User: The target is 2-amino-4-hydroxy-6-hydroxymethyldihydropteridine pyrophosphokinase from Planctomycetota.

Target: MTARECIAYIALGANLGHPRGMFEDVVRALDAIPGVEVIARSRWHRTAPVGTLDQPDFLNGVVAVRTVLSPEQLWECLCALERRGGRRRSAKNRSGPRTLDLDLLMFGDQTIATDDLTVPHPRMHERAFVLVPLAEIAPFVRHPVLRRSIRELRDAVLATPRKDEPNSVPMSL

Starting minibinder: MKTKKEIFKMFEEYIKENLEEGLGAYAVAAFIMLSIARENGFSEKERKKLAKEMYKEYKKLKKEQ

In silico complex, binder last:
Amino acid sequence: MTARECIAYIALGANLGHPRGMFEDVVRALDAIPGVEVIARSRWHRTAPVGTLDQPDFLNGVVAVRTVLSPEQLWECLCALERRGGRRRSAKNRSGPRTLDLDLLMFGDQTIATDDLTVPHPRMHERAFVLVPLAEIAPFVRHPVLRRSIRELRDAVLATPRKDEPNSVPMSL
Amino acid sequence: MKTKKEIFKMFEEYIKENLEEGLGAYAVAAFIMLSIARENGFSEKERKKLAKEMYKEYKKLKKEQ
Repeated sequence: MTARECIAYIALGANLGHPRGMFEDVVRALDAIPGVEVIARSRWHRTAPVGTLDQPDFLNGVVAVRTVLSPEQLWECLCALERRGGRRRSAKNRSGPRTLDLDLLMFGDQTIATDDLTVPHPRMHERAFVLVPLAEIAPFVRHPVLRRSIRELRDAVLATPRKDEPNSVPMSL
Repeated sequence: MKTKKEIFKMFEEYIKENLEEGLGAYAVAAFIMLSIARENGFSEKERKKLAKEMYKEYKKLKKEQ
């Protein structure tokens, strides 16, 4: 018996303008990592940017993976994918930057606080664009610090929208 | 149209150039190569087999370091 299997939850976010299929390719890359299996994914949710109509919309979603990797190993993979998928174009290319955000939300019931990684994600409970898609796939999972279900956290954030989040109207069908 | 051999060669070249980045380099290489395979008509079974072969090769290249 080598490593214990855990379920981890990963938030995906990107500006619209990424190549068609990019989120699906990221999900496939995660699934291809030995010891990582994607077991659920939310719908993609579109959120409008705050304060201006000329900014591109943002897409958000969540996946659940079953994994034998350590939280640090999984985080390394996420950081590498984020850098590759979100790399700014060179100065010669005047197009706006493409951004890809990958965040480790929860890793089993573990609590991790290092310089490079905080799990559960320190702001997930404040973010509708995280909690709404997460509740689609894991409504009854309990946040290990707050001891509330994801559904409860989602309902709380929707009842009291926070100003420090991007304006968000989920476009889930 | 890219073949399996061509995709695997691209994988090897990427890993050799980024070997110091460990499992992160593998994740990125898998992202790139599985995307190319999908665009070139590989089935999901073929892509999963390709992924297993890529990881096996990654492990070989790491040991040669």

Advisor: Every structure and binding effect here is computed, not measured.

User: What does round one do, with methionine in place of the binder's Glu21, isoleucine for Val28, leucine for Phe31 and phenylalanine for Leu34?

Advisor: It is a predicted loss, so the starting design remains the current lead. Originally, Phe31 lies against target Asp25, Val26, Leu81 and Arg84, and Val28 against Ala80 and Arg84. Leucine may fill Phe31's place poorly, but the variant cannot be placed reliably.

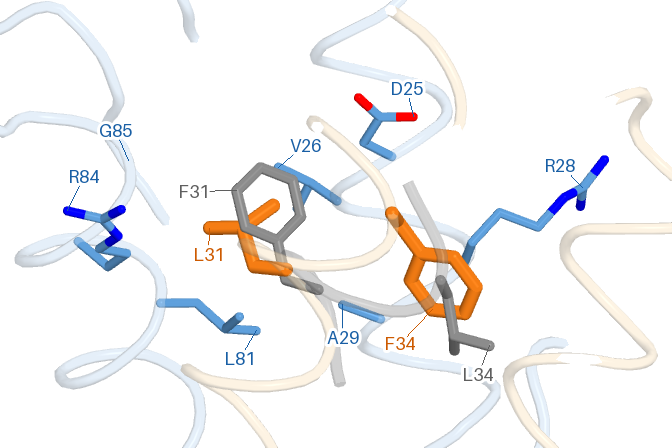
Leucine replacing Phe31 and phenylalanine replacing Leu34 near target Asp25 and Leu81, with old side chains gray, new ones orange and target residues blue. Only one of the repeated predictions is pictured each time, with dashes for its possible hydrogen bonds; the discussion ignores those that don't recur across predictions.

User: And valine in place of Gly22, alanine for Val28, tyrosine for Phe31 and arginine for Lys48?

Advisor: Predicted affinity is far lower. No dependable complex emerges. Alanine may surrender Val28's packing, and tyrosine may bury a polar hydroxyl.

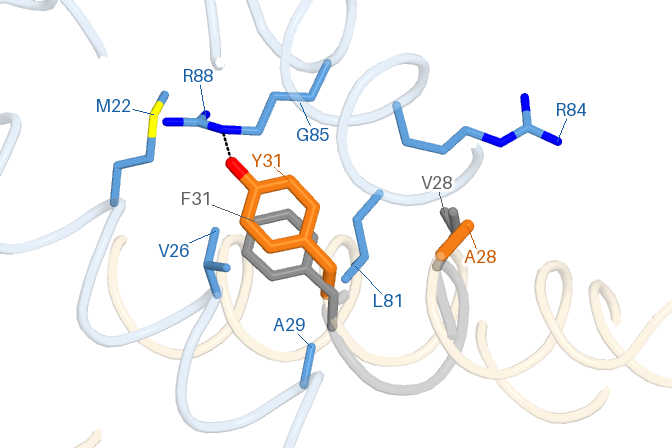
Tyrosine replacing Phe31 and alanine replacing Val28, near target Val26, Leu81 and Arg84.

User: What about proline in place of Gly24?

Advisor: This large predicted gain becomes the current lead. Glycine only grazes the target, whereas proline rests on its Glu76 and Cys77. Proline may also stiffen the start of the binder's second helix. Elsewhere, Phe31 gains contact with target Met22.

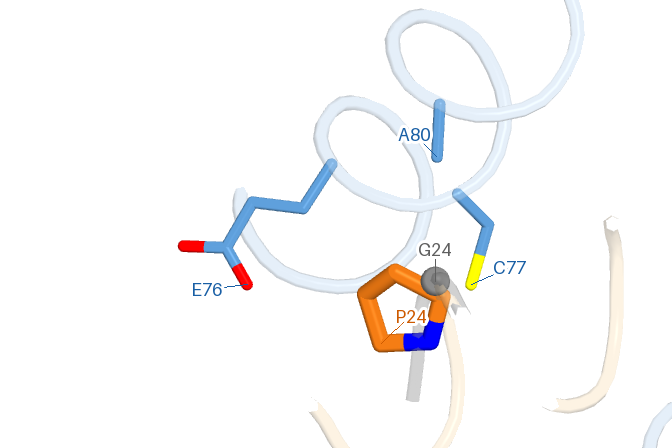
Proline replacing Gly24, beside target Glu76, Cys77 and Ala80.

User: Isoleucine in place of Phe31, arginine for Ser35, threonine for Arg38 and glutamine for Glu39?

Advisor: Together they are predicted to weaken binding greatly. The new contacts are uncertain, but the mutations remove the aromatic ring, the serine hydrogen-bonded to target Asp25 and Arg88, and the charges paired with those residues.

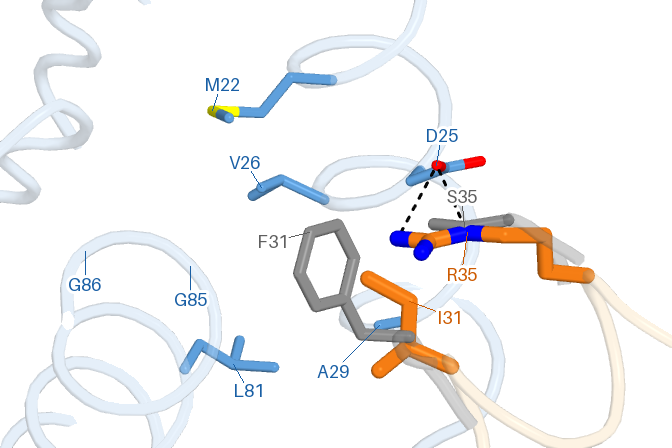
Isoleucine replacing Phe31 and arginine replacing Ser35, near target Met22, Asp25 and Leu81.

User: How does serine in place of Ala27 fare?

Advisor: Predicted affinity is lower. Serine keeps alanine's contacts with target Ile33 and Leu81 and adds Cys77, but its hydroxyl probably suits this oily patch poorly.

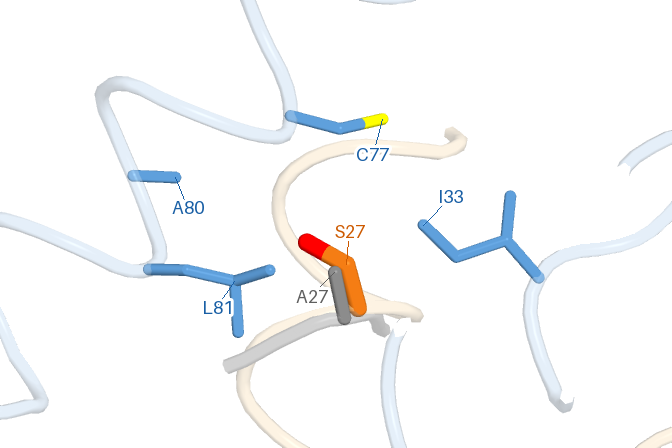
Serine replacing Ala27, among target Ile33, Cys77 and Leu81.

User: Lysine in place of Ile32, with methionine for Glu39?

Advisor: Predicted binding is essentially unchanged, so neither is kept. Lysine hydrogen-bonds to the backbone of target Arg84, perhaps offsetting the loss of Glu39's salt bridge to target Arg88.

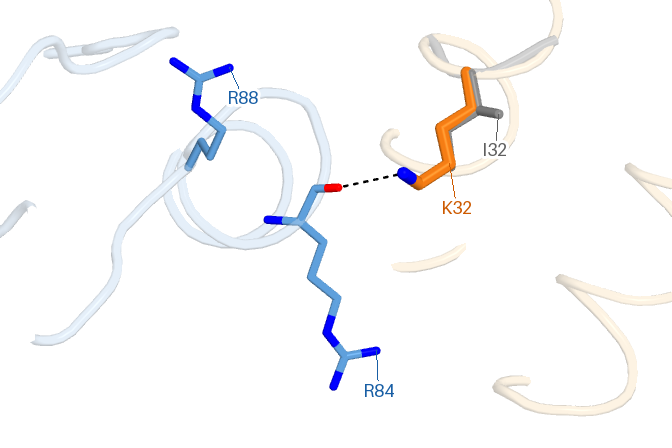
Lysine replacing Ile32, near target Arg84 and Arg88.

User: What of valine in place of Ala30 and aspartate for Glu44?

Advisor: The pair is predicted to strengthen binding and joins the current lead. Valine settles onto target Ala29, which alanine scarcely reaches, and binder Tyr26 gains a hydrogen bond to the backbone of target Ala32. Aspartate, in the third helix, gives up a salt bridge to target Arg28. Better packing is a plausible cause, though neither mutation is tested alone.

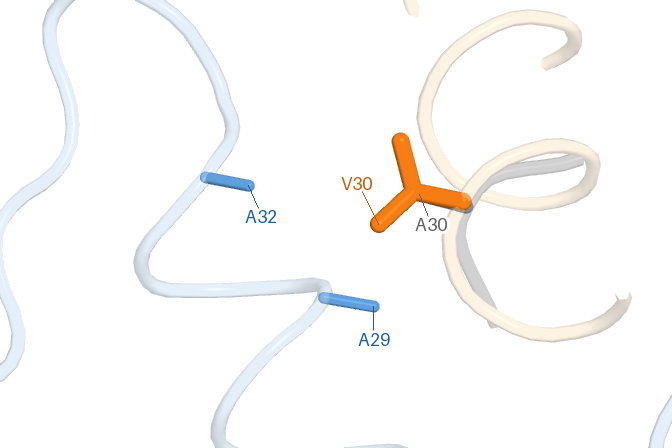
Valine replacing Ala30, beside target Ala29 and Ala32.

User: Glutamate in place of Leu34, and asparagine for Arg38?

Advisor: That gives a predicted loss. Position 34 keeps target Arg28 but loses Asp25, while position 38 loses its packing against target Gly21 and its salt bridge to Asp25. Tyr26's hydrogen bond also goes. Making the binder more negative near Asp25 is probably unfavorable.

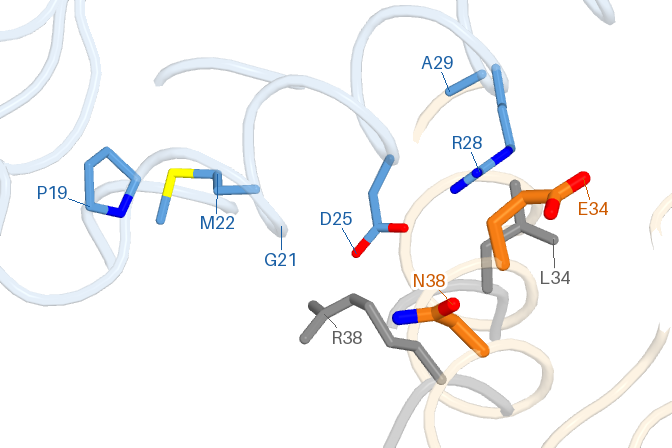
Asparagine replacing Arg38 and glutamate replacing Leu34, near target Gly21, Asp25 and Arg28.

User: Phenylalanine in place of Tyr26, tyrosine for Ala27, asparagine for Asp44 and tryptophan for Arg47?

Advisor: Predicted affinity is much lower, with no trustworthy binding geometry. Tyrosine may crowd alanine's spot against target Ile33 and Leu81, and tryptophan cannot reproduce Arg47's salt bridge to target Asp25.

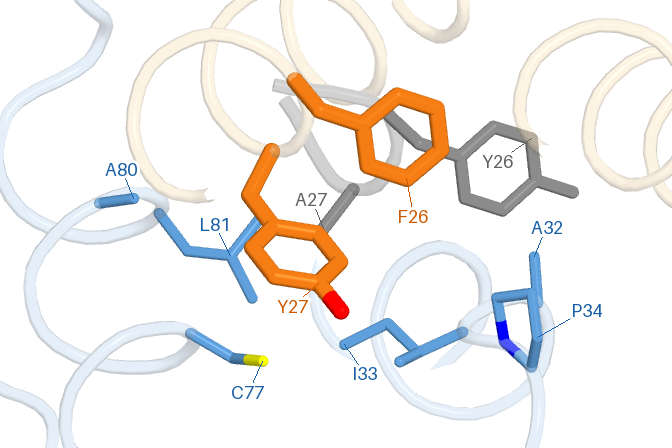
Tyrosine replacing Ala27 and phenylalanine replacing Tyr26, near target Ile33, Pro34 and Leu81.

User: What does a round with glutamine in place of Phe31 and asparagine for Leu34 give?

Advisor: A large predicted loss. In the current lead, Phe31 spans target Met22, Val26 and Leu81, and Leu34 lies along Asp25 and Arg28. Polar amides probably replace this hydrophobic packing poorly, though the variant's placement is unresolved.

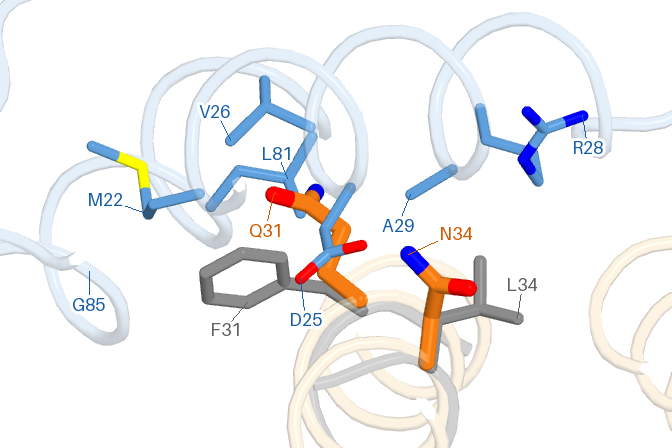
Glutamine replacing Phe31 and asparagine replacing Leu34, overlaid on the earlier design's pose near target Val26, Arg28 and Leu81.

User: Tryptophan in place of both Phe31 and Tyr55, tyrosine for Arg38 and glutamine for Glu39?

Advisor: These are predicted to weaken binding sharply. Trp31 keeps phenylalanine's contacts and adds target Ala29 and Leu100, while Trp55 stays on target Pro34. However, salt bridges to target Asp25 and Arg89 vanish, as does Tyr26's hydrogen bond. Those losses may outweigh the extra packing, or the larger ring may fit badly.

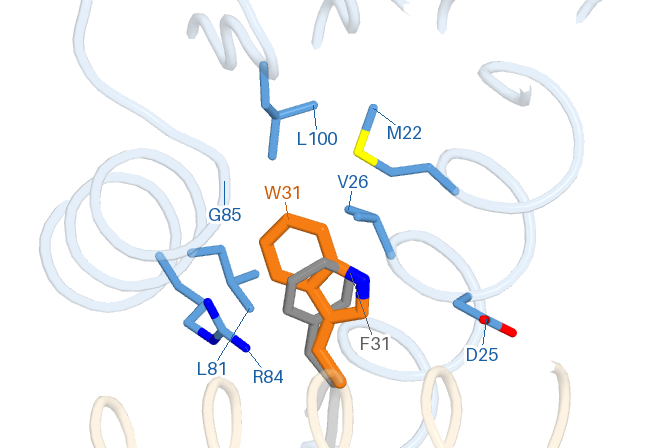
Tryptophan replacing Phe31, among target Met22, Val26, Leu81 and Leu100.

User: Aspartate in place of Glu20, glycine for the binder's Ala29, lysine for Arg47 and serine for Tyr55?

Advisor: Predicted affinity is higher, and all four enter the current lead. Positions 20 and 29 make no lasting target contact, and lysine preserves the salt bridge to target Asp25. Position 55 leaves target Pro34, which binder Lys59 now meets. These contacts do not clearly explain the gain.

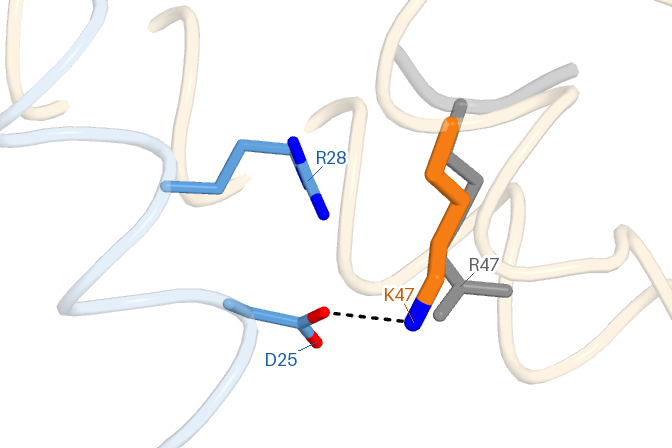
Lysine replacing Arg47, near target Asp25 and Arg28.

User: Tryptophan in place of Val28, valine for Phe31, tyrosine for Ile32 and lysine for Leu34?

Advisor: The predicted loss is large, and no reliable arrangement is found. Bulky rings may crowd target Arg84, where Val28 and Ile32 rest, while valine probably underfills Phe31's site.

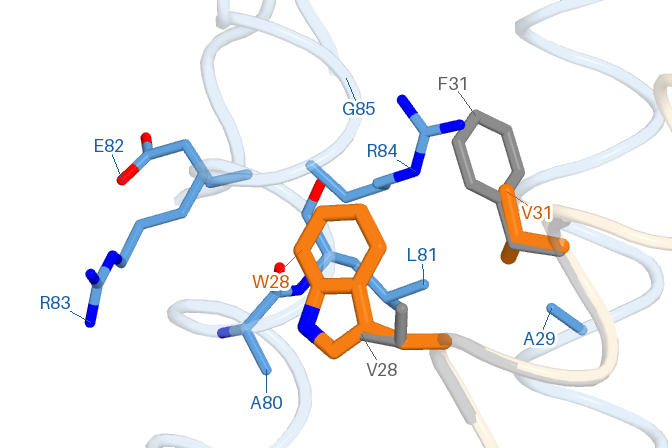
Valine replacing Phe31 and tryptophan replacing Val28, overlaid on the earlier design's pose near target Ala80, Leu81 and Arg84.

User: How about asparagine in place of Leu34 with glycine for Lys48?

Advisor: They are predicted to weaken binding. Asparagine retains leucine's contacts and adds a hydrogen bond to the backbone of target Asp25. But glycine nearly abandons target Arg28, and Lys47 loses its salt bridge. Glycine might also loosen the third helix.

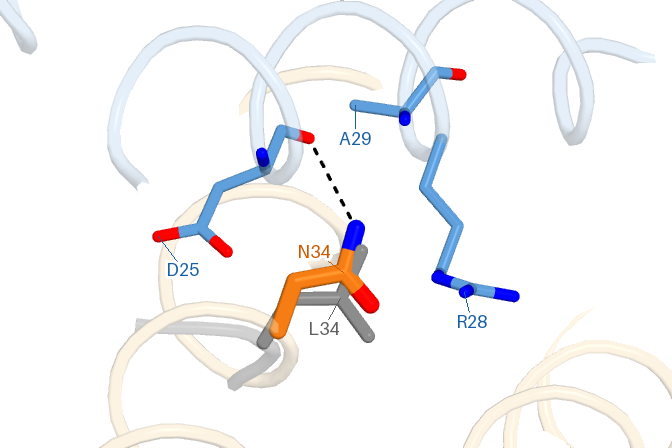
Asparagine replacing Leu34, beside target Asp25, Arg28 and Ala29.

User: Leucine in place of both Tyr26 and Lys47, serine for Asn40 and alanine for Lys62?

Advisor: The result is a predicted loss. Leu26 keeps target Pro34 but loses Ala32 and Ile33, hydrogen bond included. Leu47 trades the salt bridge with target Asp25 for packing against Arg28. Positions 40 and 62 remain without steady contacts.

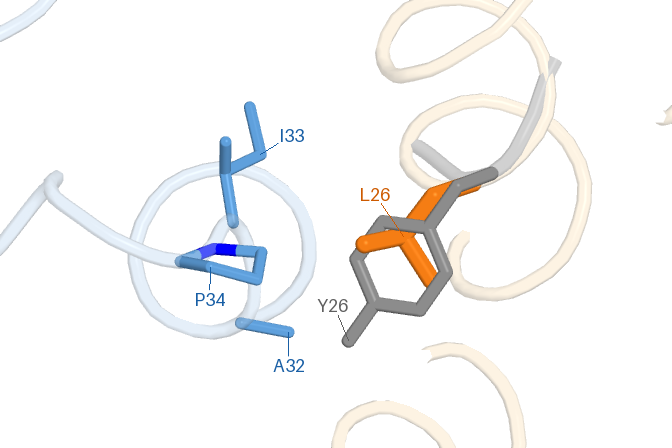
Leucine replacing Tyr26, near target Ala32, Ile33 and Pro34.

User: Methionine in place of Ala27?

Advisor: Predicted affinity holds about level, so alanine stays. Methionine additionally reaches target Ala29, Leu30 and Cys77, but binder Leu23 loses target Pro34 and Phe31 loses Arg84, possibly cancelling the benefit.

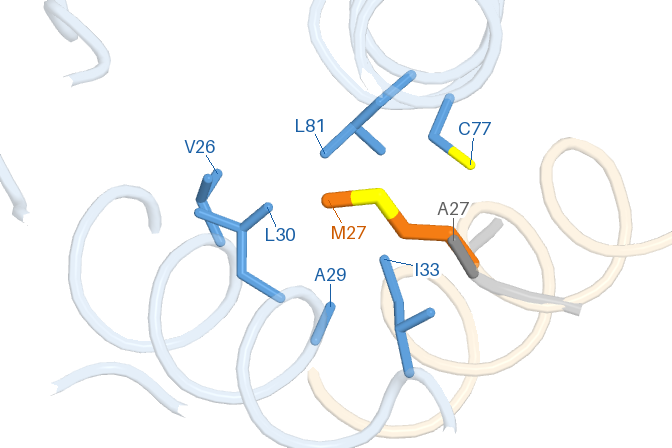
Methionine replacing Ala27, among target Leu30, Ile33, Cys77 and Leu81.

User: Isoleucine in place of Leu34, and arginine for Lys48?

Advisor: Little change is predicted, and the current lead stands. Isoleucine covers target Asp25 and Arg28 as leucine does. Arginine still leans on Arg28 despite their like charges, and binder Val30 gains target Ala32 while Lys47 loses its salt bridge.

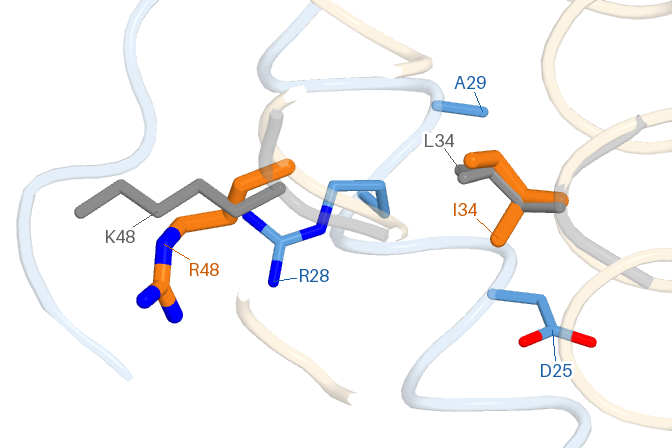
Isoleucine replacing Leu34 and arginine replacing Lys48, near target Asp25 and Arg28.

User: And leucine in place of Tyr26 by itself?

Advisor: Predicted binding is about the same, so tyrosine stays. Leucine again keeps only target Pro34, suggesting the hydrogen bond is dispensable. The earlier loss involving this mutation therefore probably depends on its companions, perhaps leucine for Lys47.

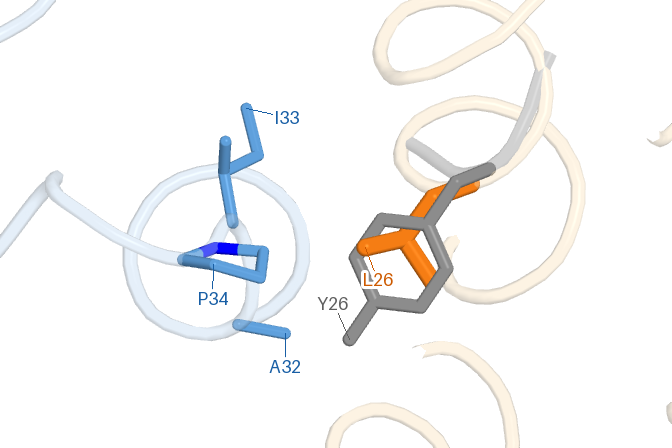
Leucine replacing Tyr26, beside target Ala32, Ile33 and Pro34.

User: Which design is best overall?

Advisor: The current lead, carrying Asp20, Pro24, Gly29, Val30, Asp44, Lys47 and Ser55, has far higher predicted affinity than the start and a confidently modelled interface.

Its sequence: MKTKKEIFKMFEEYIKENLDEGLPAYAVGVFIMLSIARENGFSDKEKKKLAKEMSKEYKKLKKEQ

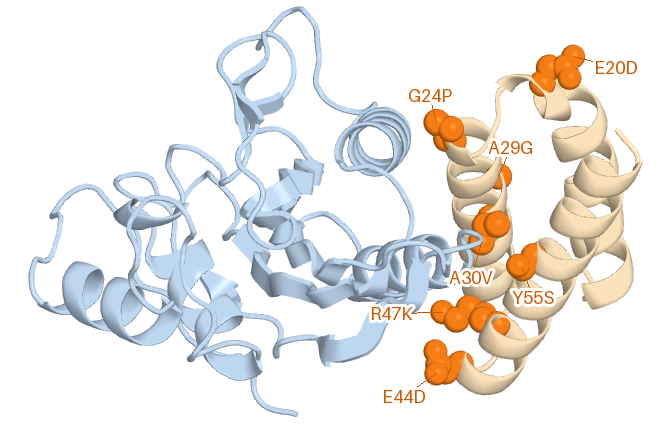
The final complex, with the target pale blue, the binder pale orange and side chains differing from the start as orange spheres.

User: What does this target want from a binder?

Advisor: The predictions favor a hydrophobic face on the binder's second helix. Proline at 24, against target Glu76 and Cys77, is the only mutation giving a predicted gain alone. Phenylalanine at 31 appears central, against target Met22, Val26 and Leu81: every round replacing it fares worse, though always alongside other mutations.

Around these, the predictions favor alanine or methionine at 27, valine at 28 and 30, and leucine or isoleucine at 34, while 26 accepts tyrosine or leucine. Positive side chains at 38 and 47 complement target Asp25, although the bridge from 47 can lapse without a net predicted cost.

They disfavor serine at 27 and, less certainly because the mutations come in groups, bulky rings at 27 or 28, polar residues at 31 or 34, and removing positive charge near target Asp25. Extra contacts alone do not guarantee a predicted gain.